Student: The target is the ribonuclease P protein component from a Poribacteria bacterium: MKYEKIRRGWQFEKVYKEGSKYSDDLFVLYALPNNTKEVRIGLTVTKKIGKSVQRNRIKRLIREAIRLTDGILPGNDIVVVARKSSAKLKCYQVKNSLNQLLRRAKLIET

The starting antibody Fv, numbered sequentially along each chain, is: VH: QVQLVQSGAEVKKPGSSVKVSCKASGYTFTDYIINWVRQAPGQGLEWMGRVIVDKGTTDYAEKFKKRVTITADKSTSTAYMELSSLRSEDTAVYYCARALKGHQDFDYWGQGTLVTVSS VL: EIVLTQSPDFQSVTPKEKVTITCSANSALYRMYWYQQKPDQSPKLWVHGVSKLASGVPSRFSGSGSGTDFTLTINSLEAEDAATYYCHHVLDLPFTFGGGTKVEIK

Predicted structure:
Amino acid sequence: MKYEKIRRGWQFEKVYKEGSKYSDDLFVLYALPNNTKEVRIGLTVTKKIGKSVQRNRIKRLIREAIRLTDGILPGNDIVVVARKSSAKLKCYQVKNSLNQLLRRAKLIET
Amino acid sequence: QVQLVQSGAEVKKPGSSVKVSCKASGYTFTDYIINWVRQAPGQGLEWMGRVIVDKGTTDYAEKFKKRVTITADKSTSTAYMELSSLRSEDTAVYYCARALKGHQDFDYWGQGTLVTVSS
Amino acid sequence: EIVLTQSPDFQSVTPKEKVTITCSANSALYRMYWYQQKPDQSPKLWVHGVSKLASGVPSRFSGSGSGTDFTLTINSLEAEDAATYYCHHVLDLPFTFGGGTKVEIK
Repeated sequence: MKYEKIRRGWQFEKVYKEGSKYSDDLFVLYALPNNTKEVRIGLTVTKKIGKSVQRNRIKRLIREAIRLTDGILPGNDIVVVARKSSAKLKCYQVKNSLNQLLRRAKLIET
Repeated sequence: QVQLVQSGAEVKKPGSSVKVSCKASGYTFTDYIINWVRQAPGQGLEWMGRVIVDKGTTDYAEKFKKRVTITADKSTSTAYMELSSLRSEDTAVYYCARALKGHQDFDYWGQGTLVTVSS
Repeated sequence: EIVLTQSPDFQSVTPKEKVTITCSANSALYRMYWYQQKPDQSPKLWVHGVSKLASGVPSRFSGSGSGTDFTLTINSLEAEDAATYYCHHVLDLPFTFGGGTKVEIK
């Protein structure tokens, strides 16, 4: 699906401060309604995950999993935080985890 | 059953302070944001500020920022609003209202606390 | 600061007739909230997310609107609907309410 990026630090901070939080062993997902008709996605992948190649890889996998996800509810800012255990994930593991978190957040249907 | 039970009515003199309590029960207090809204007699609703309970962070309306302090005590599931340097125009009913984090609706309100400021 | 302007301030309406309450914002909003307040009672959440009725709200109520203009409608007024209705936004601080619309039975 099509989505916009969360680009500014204050946008991330608002979502962390006010958003709902869902987590598993691999990711933490924050969600907050925005005042647009768009889905906006932010990614946080810290140096604790690994070197820049590993961090860029997990970022690409997260972006691709979101693009392959149908029906994310419009008007929501979503921040995905990669946890240390996500460093060695395969594509299917990323997609399965993120979709489960999105369902718990009621951002996609079953 | 969700409840937000506020402290009783108060009569205060100008220049003093008031601290209103809001005791929560029947839900997980730390999952919510507590907002404070006041209503002067015959007037509309005015948002004063909020506390994000799990982190204790606050946001205040600029009008009240120098005089209001909003806090939450996780151990007693109680939020407080303290308004200092009271004036006659602060006479109002003060409400606490909750919103689930990640949501924006005030889905449950306390019964209100009348604060009367008179000499 | 986002200003919400409600109209009318007051209306007296014959039972079973349609009530329309408007709320105009000075900035575009994609979400609007409505609260019902009866005398000597706390406000109650009535409509959230523009058009979603809160639990227990009768289906004769509906919310609509987009951009800067929003409405709350009662398609057939009942005596129990006599109250003051407030629109509300939570986009930017400070969160503000409309001035209220008092609805009475004629």

Tutor: All structures and outcomes here come from computation, not from experiment.

Student: Claim: light-chain Y30A/R31K is predicted to bind better than the starting design. Agree or disagree?

Tutor: Disagree; it is predicted to bind far worse, with no reliable pose. Originally, both CDR-L1 residues engage target loops: Tyr30 rests against Asn35 and Thr36, while Arg31 lies against Pro33 and Gly75 and hydrogen-bonds to the Asn34 and Gly75 backbones. Alanine lacks the ring and lysine offers fewer hydrogen-bond donors, so either could be responsible.

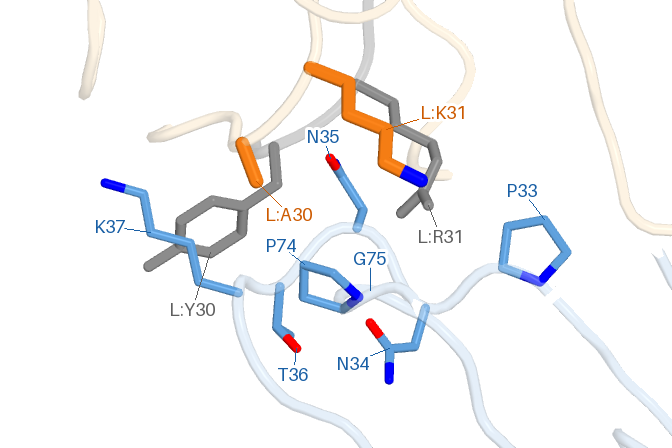
Light-chain Y30A/R31K near target Pro33 to Lys37 and Gly75, with old side chains gray, new ones orange and target residues blue. The close-ups each come from a single predicted structure, whose polar contacts are dashed; the discussion ignores those that don't recur across predictions.

Student: Suppose heavy-chain Q104F and light-chain Y30T were present. Would predicted binding be poorer?

Tutor: Yes, poorer. Phe104 in CDR-H3 keeps glutamine's contact with target Pro33 and adds Leu32. Thr30 keeps tyrosine's contacts and adds a hydrogen bond to the target's Asn34 backbone. These extra contacts leave the decline unexplained.

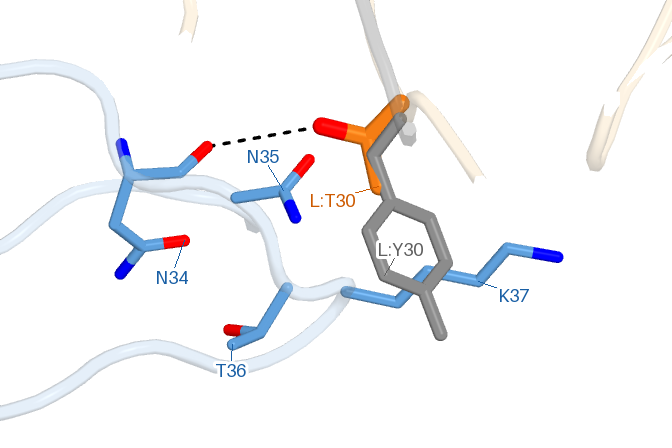
Light-chain Y30T beside target Asn34 to Lys37.

Student: Gain, loss or no change from heavy-chain D54N with light-chain L93Y?

Tutor: A large predicted loss, with no dependable pose. Neither Asp54 in CDR-H2 nor Leu93 in CDR-L3 consistently touches the target beforehand, so the contacts offer no reason.

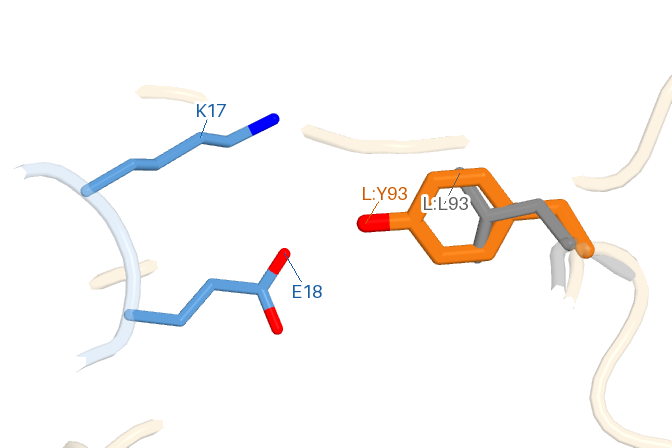
Light-chain L93Y overlaid on the earlier pose, with target Lys17 and Glu18.

Student: True or false: heavy-chain K55R/T57F changes predicted binding very little.

Tutor: False; it improves, and both CDR-H2 swaps carry forward. Thr57 only grazes Lys17 on a target helix, whereas Phe57 packs against it. An aromatic face suits lysine's long hydrocarbon stem and positive tip. Position 55 has no stable contact either way here, which points toward phenylalanine without isolating it.

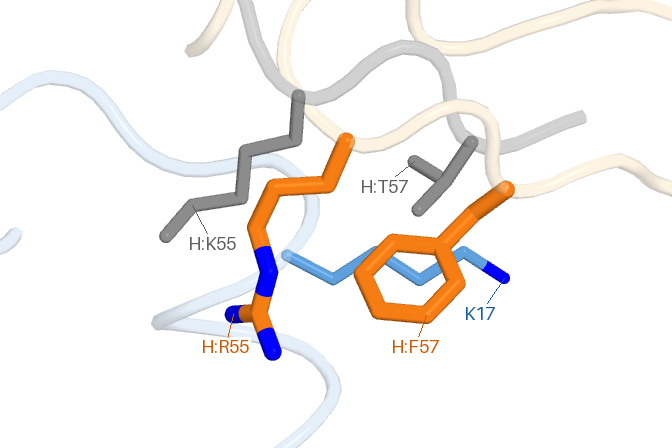
Heavy-chain K55R/T57F with target Lys17.

Student: Claim: adding heavy-chain I52T and light-chain Y30N beats the best design so far. Agree?

Tutor: Disagree; the prediction is far worse, and the pose is uncertain. Ile52 in CDR-H2 had packed against target Lys17, and Tyr30 by this stage spans target Asn35, Thr36, Lys37, Pro74 and Gly75. Both replacements are smaller and more polar, probably weakening the packing at one or both sites.

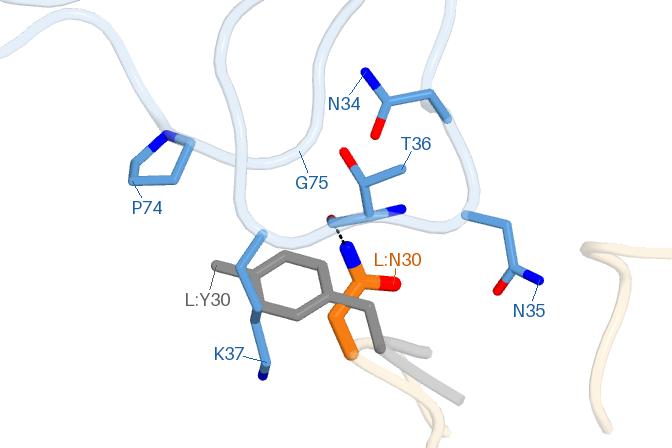
Light-chain Y30N with target Asn34 to Lys37, Pro74 and Gly75.

Student: Suppose we had heavy-chain R50L and light-chain R31Y. A poorer binder?

Tutor: Yes, much poorer in the model, which finds no convincing pose. Arg50 in CDR-H2 sits near the like-charged target Lys17 but forms a salt bridge with Glu18, which leucine cannot do. Tyrosine is also unlikely to reproduce Arg31's hydrogen bonds to the target backbone. Either loss could matter.

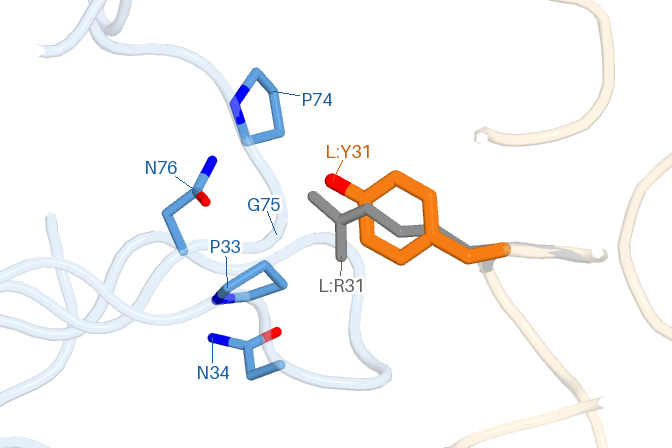
Light-chain R31Y overlaid on the earlier pose, near target Pro33, Asn34 and Gly75.

Student: Heavy-chain D59Q/K101Y: gain, loss or no change?

Tutor: A large predicted loss, without a trustworthy pose. Asp59 had formed a salt bridge with target Lys17, while Lys101 in CDR-H3 hydrogen-bonded to the Lys17 backbone and lay against Glu18. Each swap removes a charge complementary to this helix, though their effects cannot be separated.

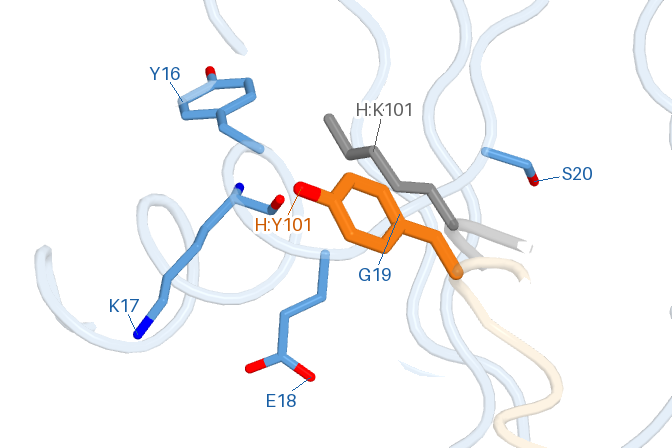
Heavy-chain K101Y overlaid on the earlier pose, beside target Tyr16 to Ser20.

Student: True or false: light-chain R31Q makes little difference to predicted binding.

Tutor: False; it deteriorates sharply. Arginine's packing and its hydrogen bonds to target Asn34 and Gly75 give way to a backbone hydrogen bond from Gln31 to Asn35. The pose shifts, light-chain Ala28 loses its hydrogen bond to Asn35, and Tyr30 leaves Gly75. This lone swap suggests that arginine's reach and guanidinium group anchor CDR-L1.

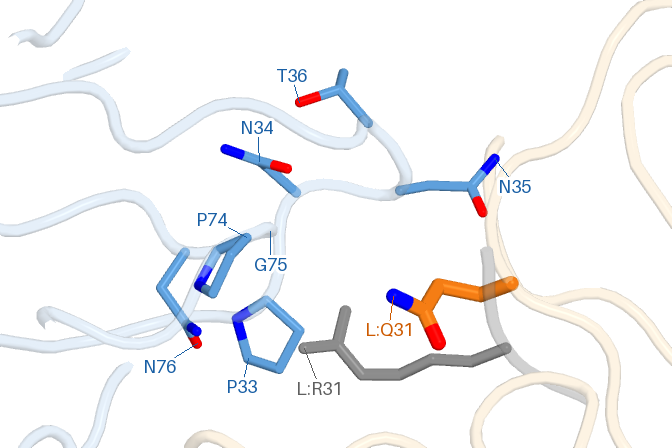
Light-chain R31Q with target Pro33 to Thr36 and Pro74 to Asn76.

Student: Claim: light-chain L29H/Y30K outperforms the best design so far. Agree?

Tutor: Disagree; it is expected to bind far worse. His29, like leucine, just brushes target Asn35. Lys30 retains the backbone hydrogen bond to Asn35 and touches Thr36 and Lys37, but loses packing on Asn35, Pro74 and Gly75. Heavy-chain Lys101 also stops packing against Glu18. A flexible chain probably covers these loops less well than a ring.

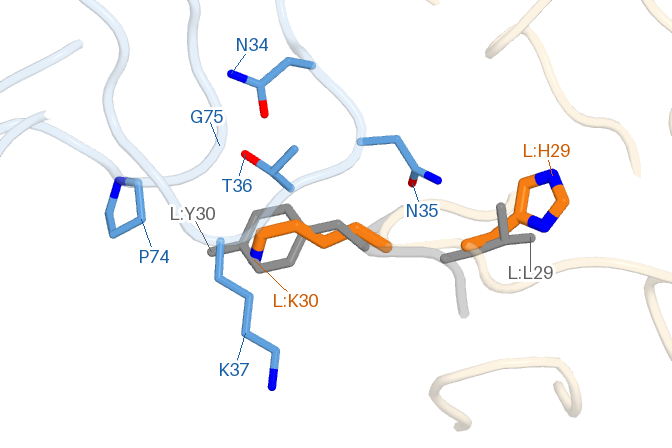
Light-chain L29H/Y30K with target Asn34 to Lys37, Pro74 and Gly75.

Student: Suppose heavy-chain F57M/G102H were present. Would binding suffer?

Tutor: Yes, greatly, according to the prediction, and no clear pose emerges. Methionine replaces the ring against target Lys17. Gly102 in CDR-H3 had made a backbone-to-backbone hydrogen bond with Glu18, a close approach that may leave no room for histidine.

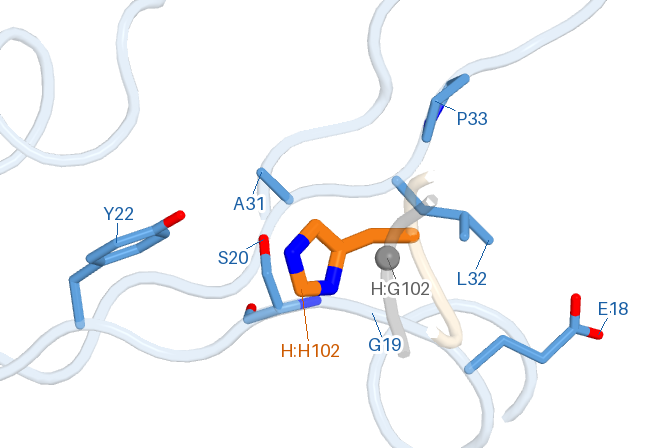
Heavy-chain G102H overlaid on the earlier pose, near target Glu18 to Ser20 and Ala31 to Pro33.

Student: Gain, loss or no change from heavy-chain L100E?

Tutor: A predicted gain, so it is kept. Neither leucine nor glutamate at this CDR-H3 position makes a lasting target contact. The added negative charge might complement this basic target from a distance, but the contacts do not establish a cause.

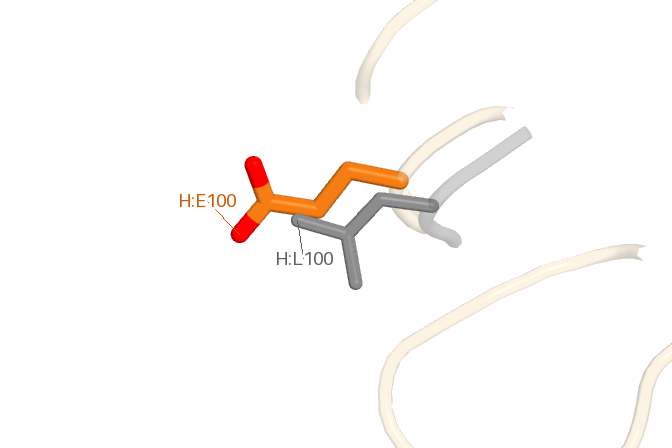
Heavy-chain L100E, with no target residue close enough to draw.

Student: True or false: heavy-chain Q104G with light-chain L91T leaves predicted binding much the same.

Tutor: False; it falls steeply. Gly104 gives up the contact with target Pro33, and Thr91 in CDR-L3 touches Asn35 where leucine also reached Asn34. Heavy-chain Arg55 gains a hydrogen bond to the target's Tyr16 backbone and Arg50 moves away from Lys17, but Lys101 loses its packing on Glu18. Reduced packing plausibly outweighs the benefits.

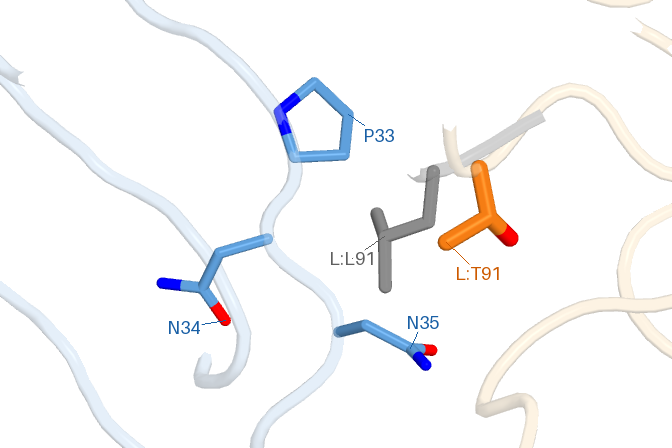
Light-chain L91T beside target Pro33 to Asn35.

Student: Claim: heavy-chain D31N with light-chain L91G improves on the best design so far. Agree?

Tutor: Agree, it is predicted to bind better, and both swaps stay. Position 31 in CDR-H1 has no regular contact before or after. Gly91 only skims target Asn35, giving up leucine's packing on Asn34 and Asn35, while light-chain Tyr30 settles against Pro74. Heavy-chain Arg50 is no longer close to the like-charged Lys17, and Asp59 loses its salt bridge there. A subtle resettling may help, but neither swap can take sole credit.

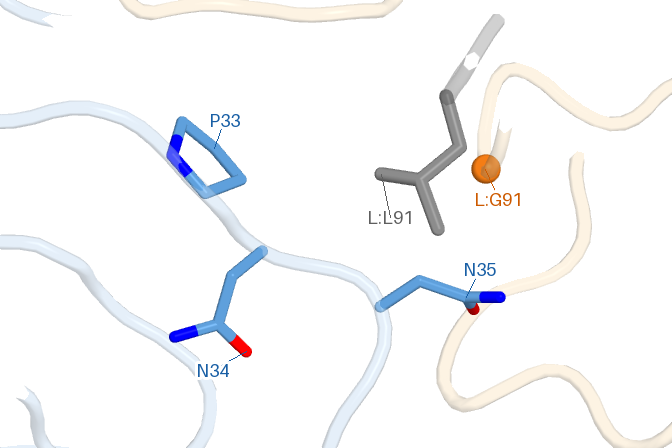
Light-chain L91G beside target Pro33 to Asn35.

Student: Suppose heavy-chain Q104L and light-chain S51N were added. A poorer binder?

Tutor: No, about as good in the prediction, so neither is adopted. Leu104 rests against target Pro33 just as glutamine does, suggesting this contact needs some bulk more than an amide. Position 51 in CDR-L2 makes no consistent contact either way.

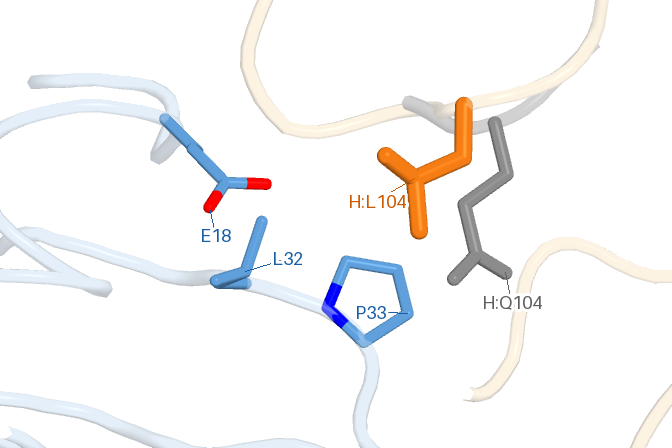
Heavy-chain Q104L with target Glu18, Leu32 and Pro33.

Student: Gain, loss or no change from heavy-chain F57W with light-chain Y30I?

Tutor: A large predicted loss. Trp57 still packs against target Lys17. Ile30 touches Asn35 to Lys37 but no longer reaches Pro74 or Gly75, and both it and light-chain Ala28 lose their backbone hydrogen bonds to Asn35. That makes the missing tyrosine the likelier cause, although tryptophan is not cleared.

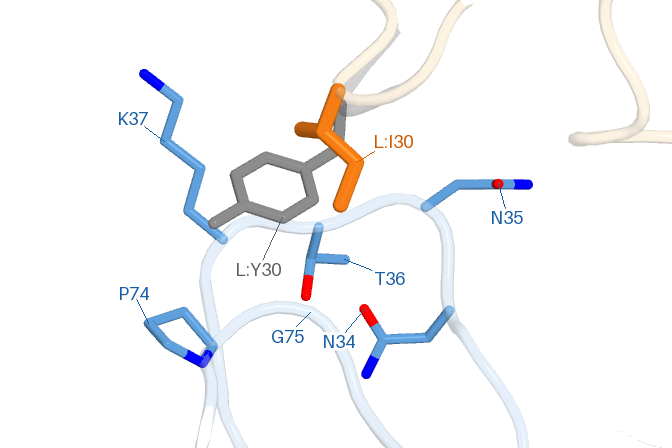
Light-chain Y30I with target Asn34 to Lys37, Pro74 and Gly75.

Student: True or false: heavy-chain G102E hardly alters predicted binding.

Tutor: False; it becomes far worse, with no credible pose. Glycine had brought its backbone within hydrogen-bonding distance of target Glu18. Glutamate adds bulk and a like charge there. Since the histidine design also fares badly, crowding is a reasonable shared explanation.

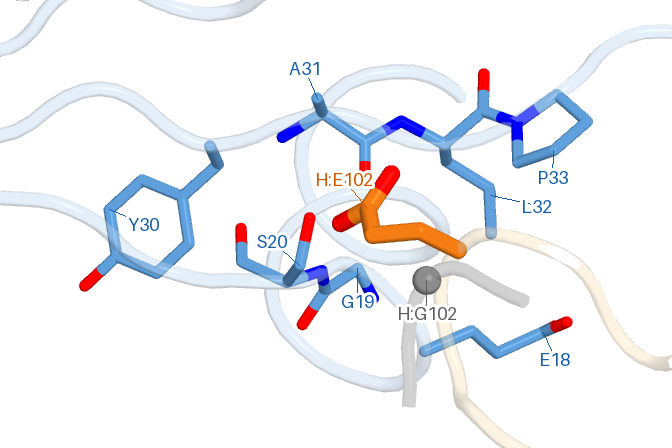
Heavy-chain G102E overlaid on the earlier pose, near target Glu18 to Ser20 and Tyr30 to Pro33.

Student: Which design is best overall?

Tutor: The one with heavy-chain D31N/K55R/T57F/L100E and light-chain L91G. It is predicted to bind far better than the start, with a confidently modelled interface: VH: QVQLVQSGAEVKKPGSSVKVSCKASGYTFTNYIINWVRQAPGQGLEWMGRVIVDRGFTDYAEKFKKRVTITADKSTSTAYMELSSLRSEDTAVYYCARAEKGHQDFDYWGQGTLVTVSS VL: EIVLTQSPDFQSVTPKEKVTITCSANSALYRMYWYQQKPDQSPKLWVHGVSKLASGVPSRFSGSGSGTDFTLTINSLEAEDAATYYCHHVGDLPFTFGGGTKVEIK

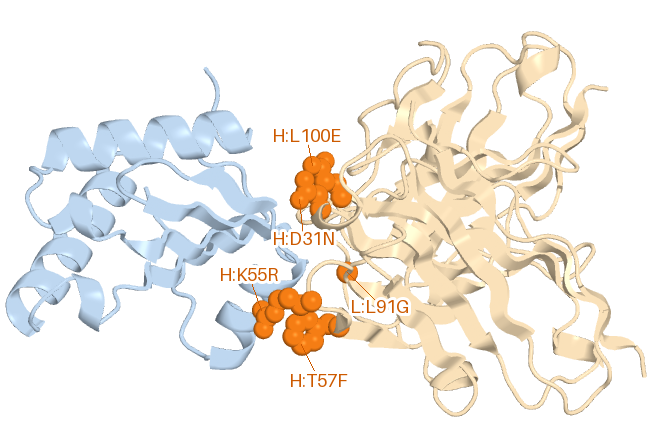
The final complex, with the target pale blue, the binder pale orange and side chains that differ from the start as orange spheres.

Student: What does this target want from a binder?

Tutor: The predictions favor a grip on two patches. At the target helix, heavy-chain Ile52 and Phe57 give Lys17 hydrophobic and aromatic surfaces. Positive side chains complement the acids: Arg50 pairs with Glu18, Arg55 pairs with Glu13 in the final model, and Lys101 lies against Glu18 while bonding to the Lys17 backbone. Glycine at 102 allows the close backbone approach.

At the target's Pro33 and neighboring loops, the predictions favor light-chain Arg31 for backbone hydrogen bonds, the broad Tyr30 ring for packing, and Ala28's backbone bond to Asn35. Heavy-chain 104 accepts glutamine or leucine against Pro33. Heavy-chain Glu100 helps without direct contact, and light-chain 91 can be as small as glycine.

The clearest things to avoid are replacing light-chain Arg31 and adding a bulky side chain at heavy-chain 102. Every design lacking light-chain Tyr30 is also predicted to bind worse, though each carries a second swap.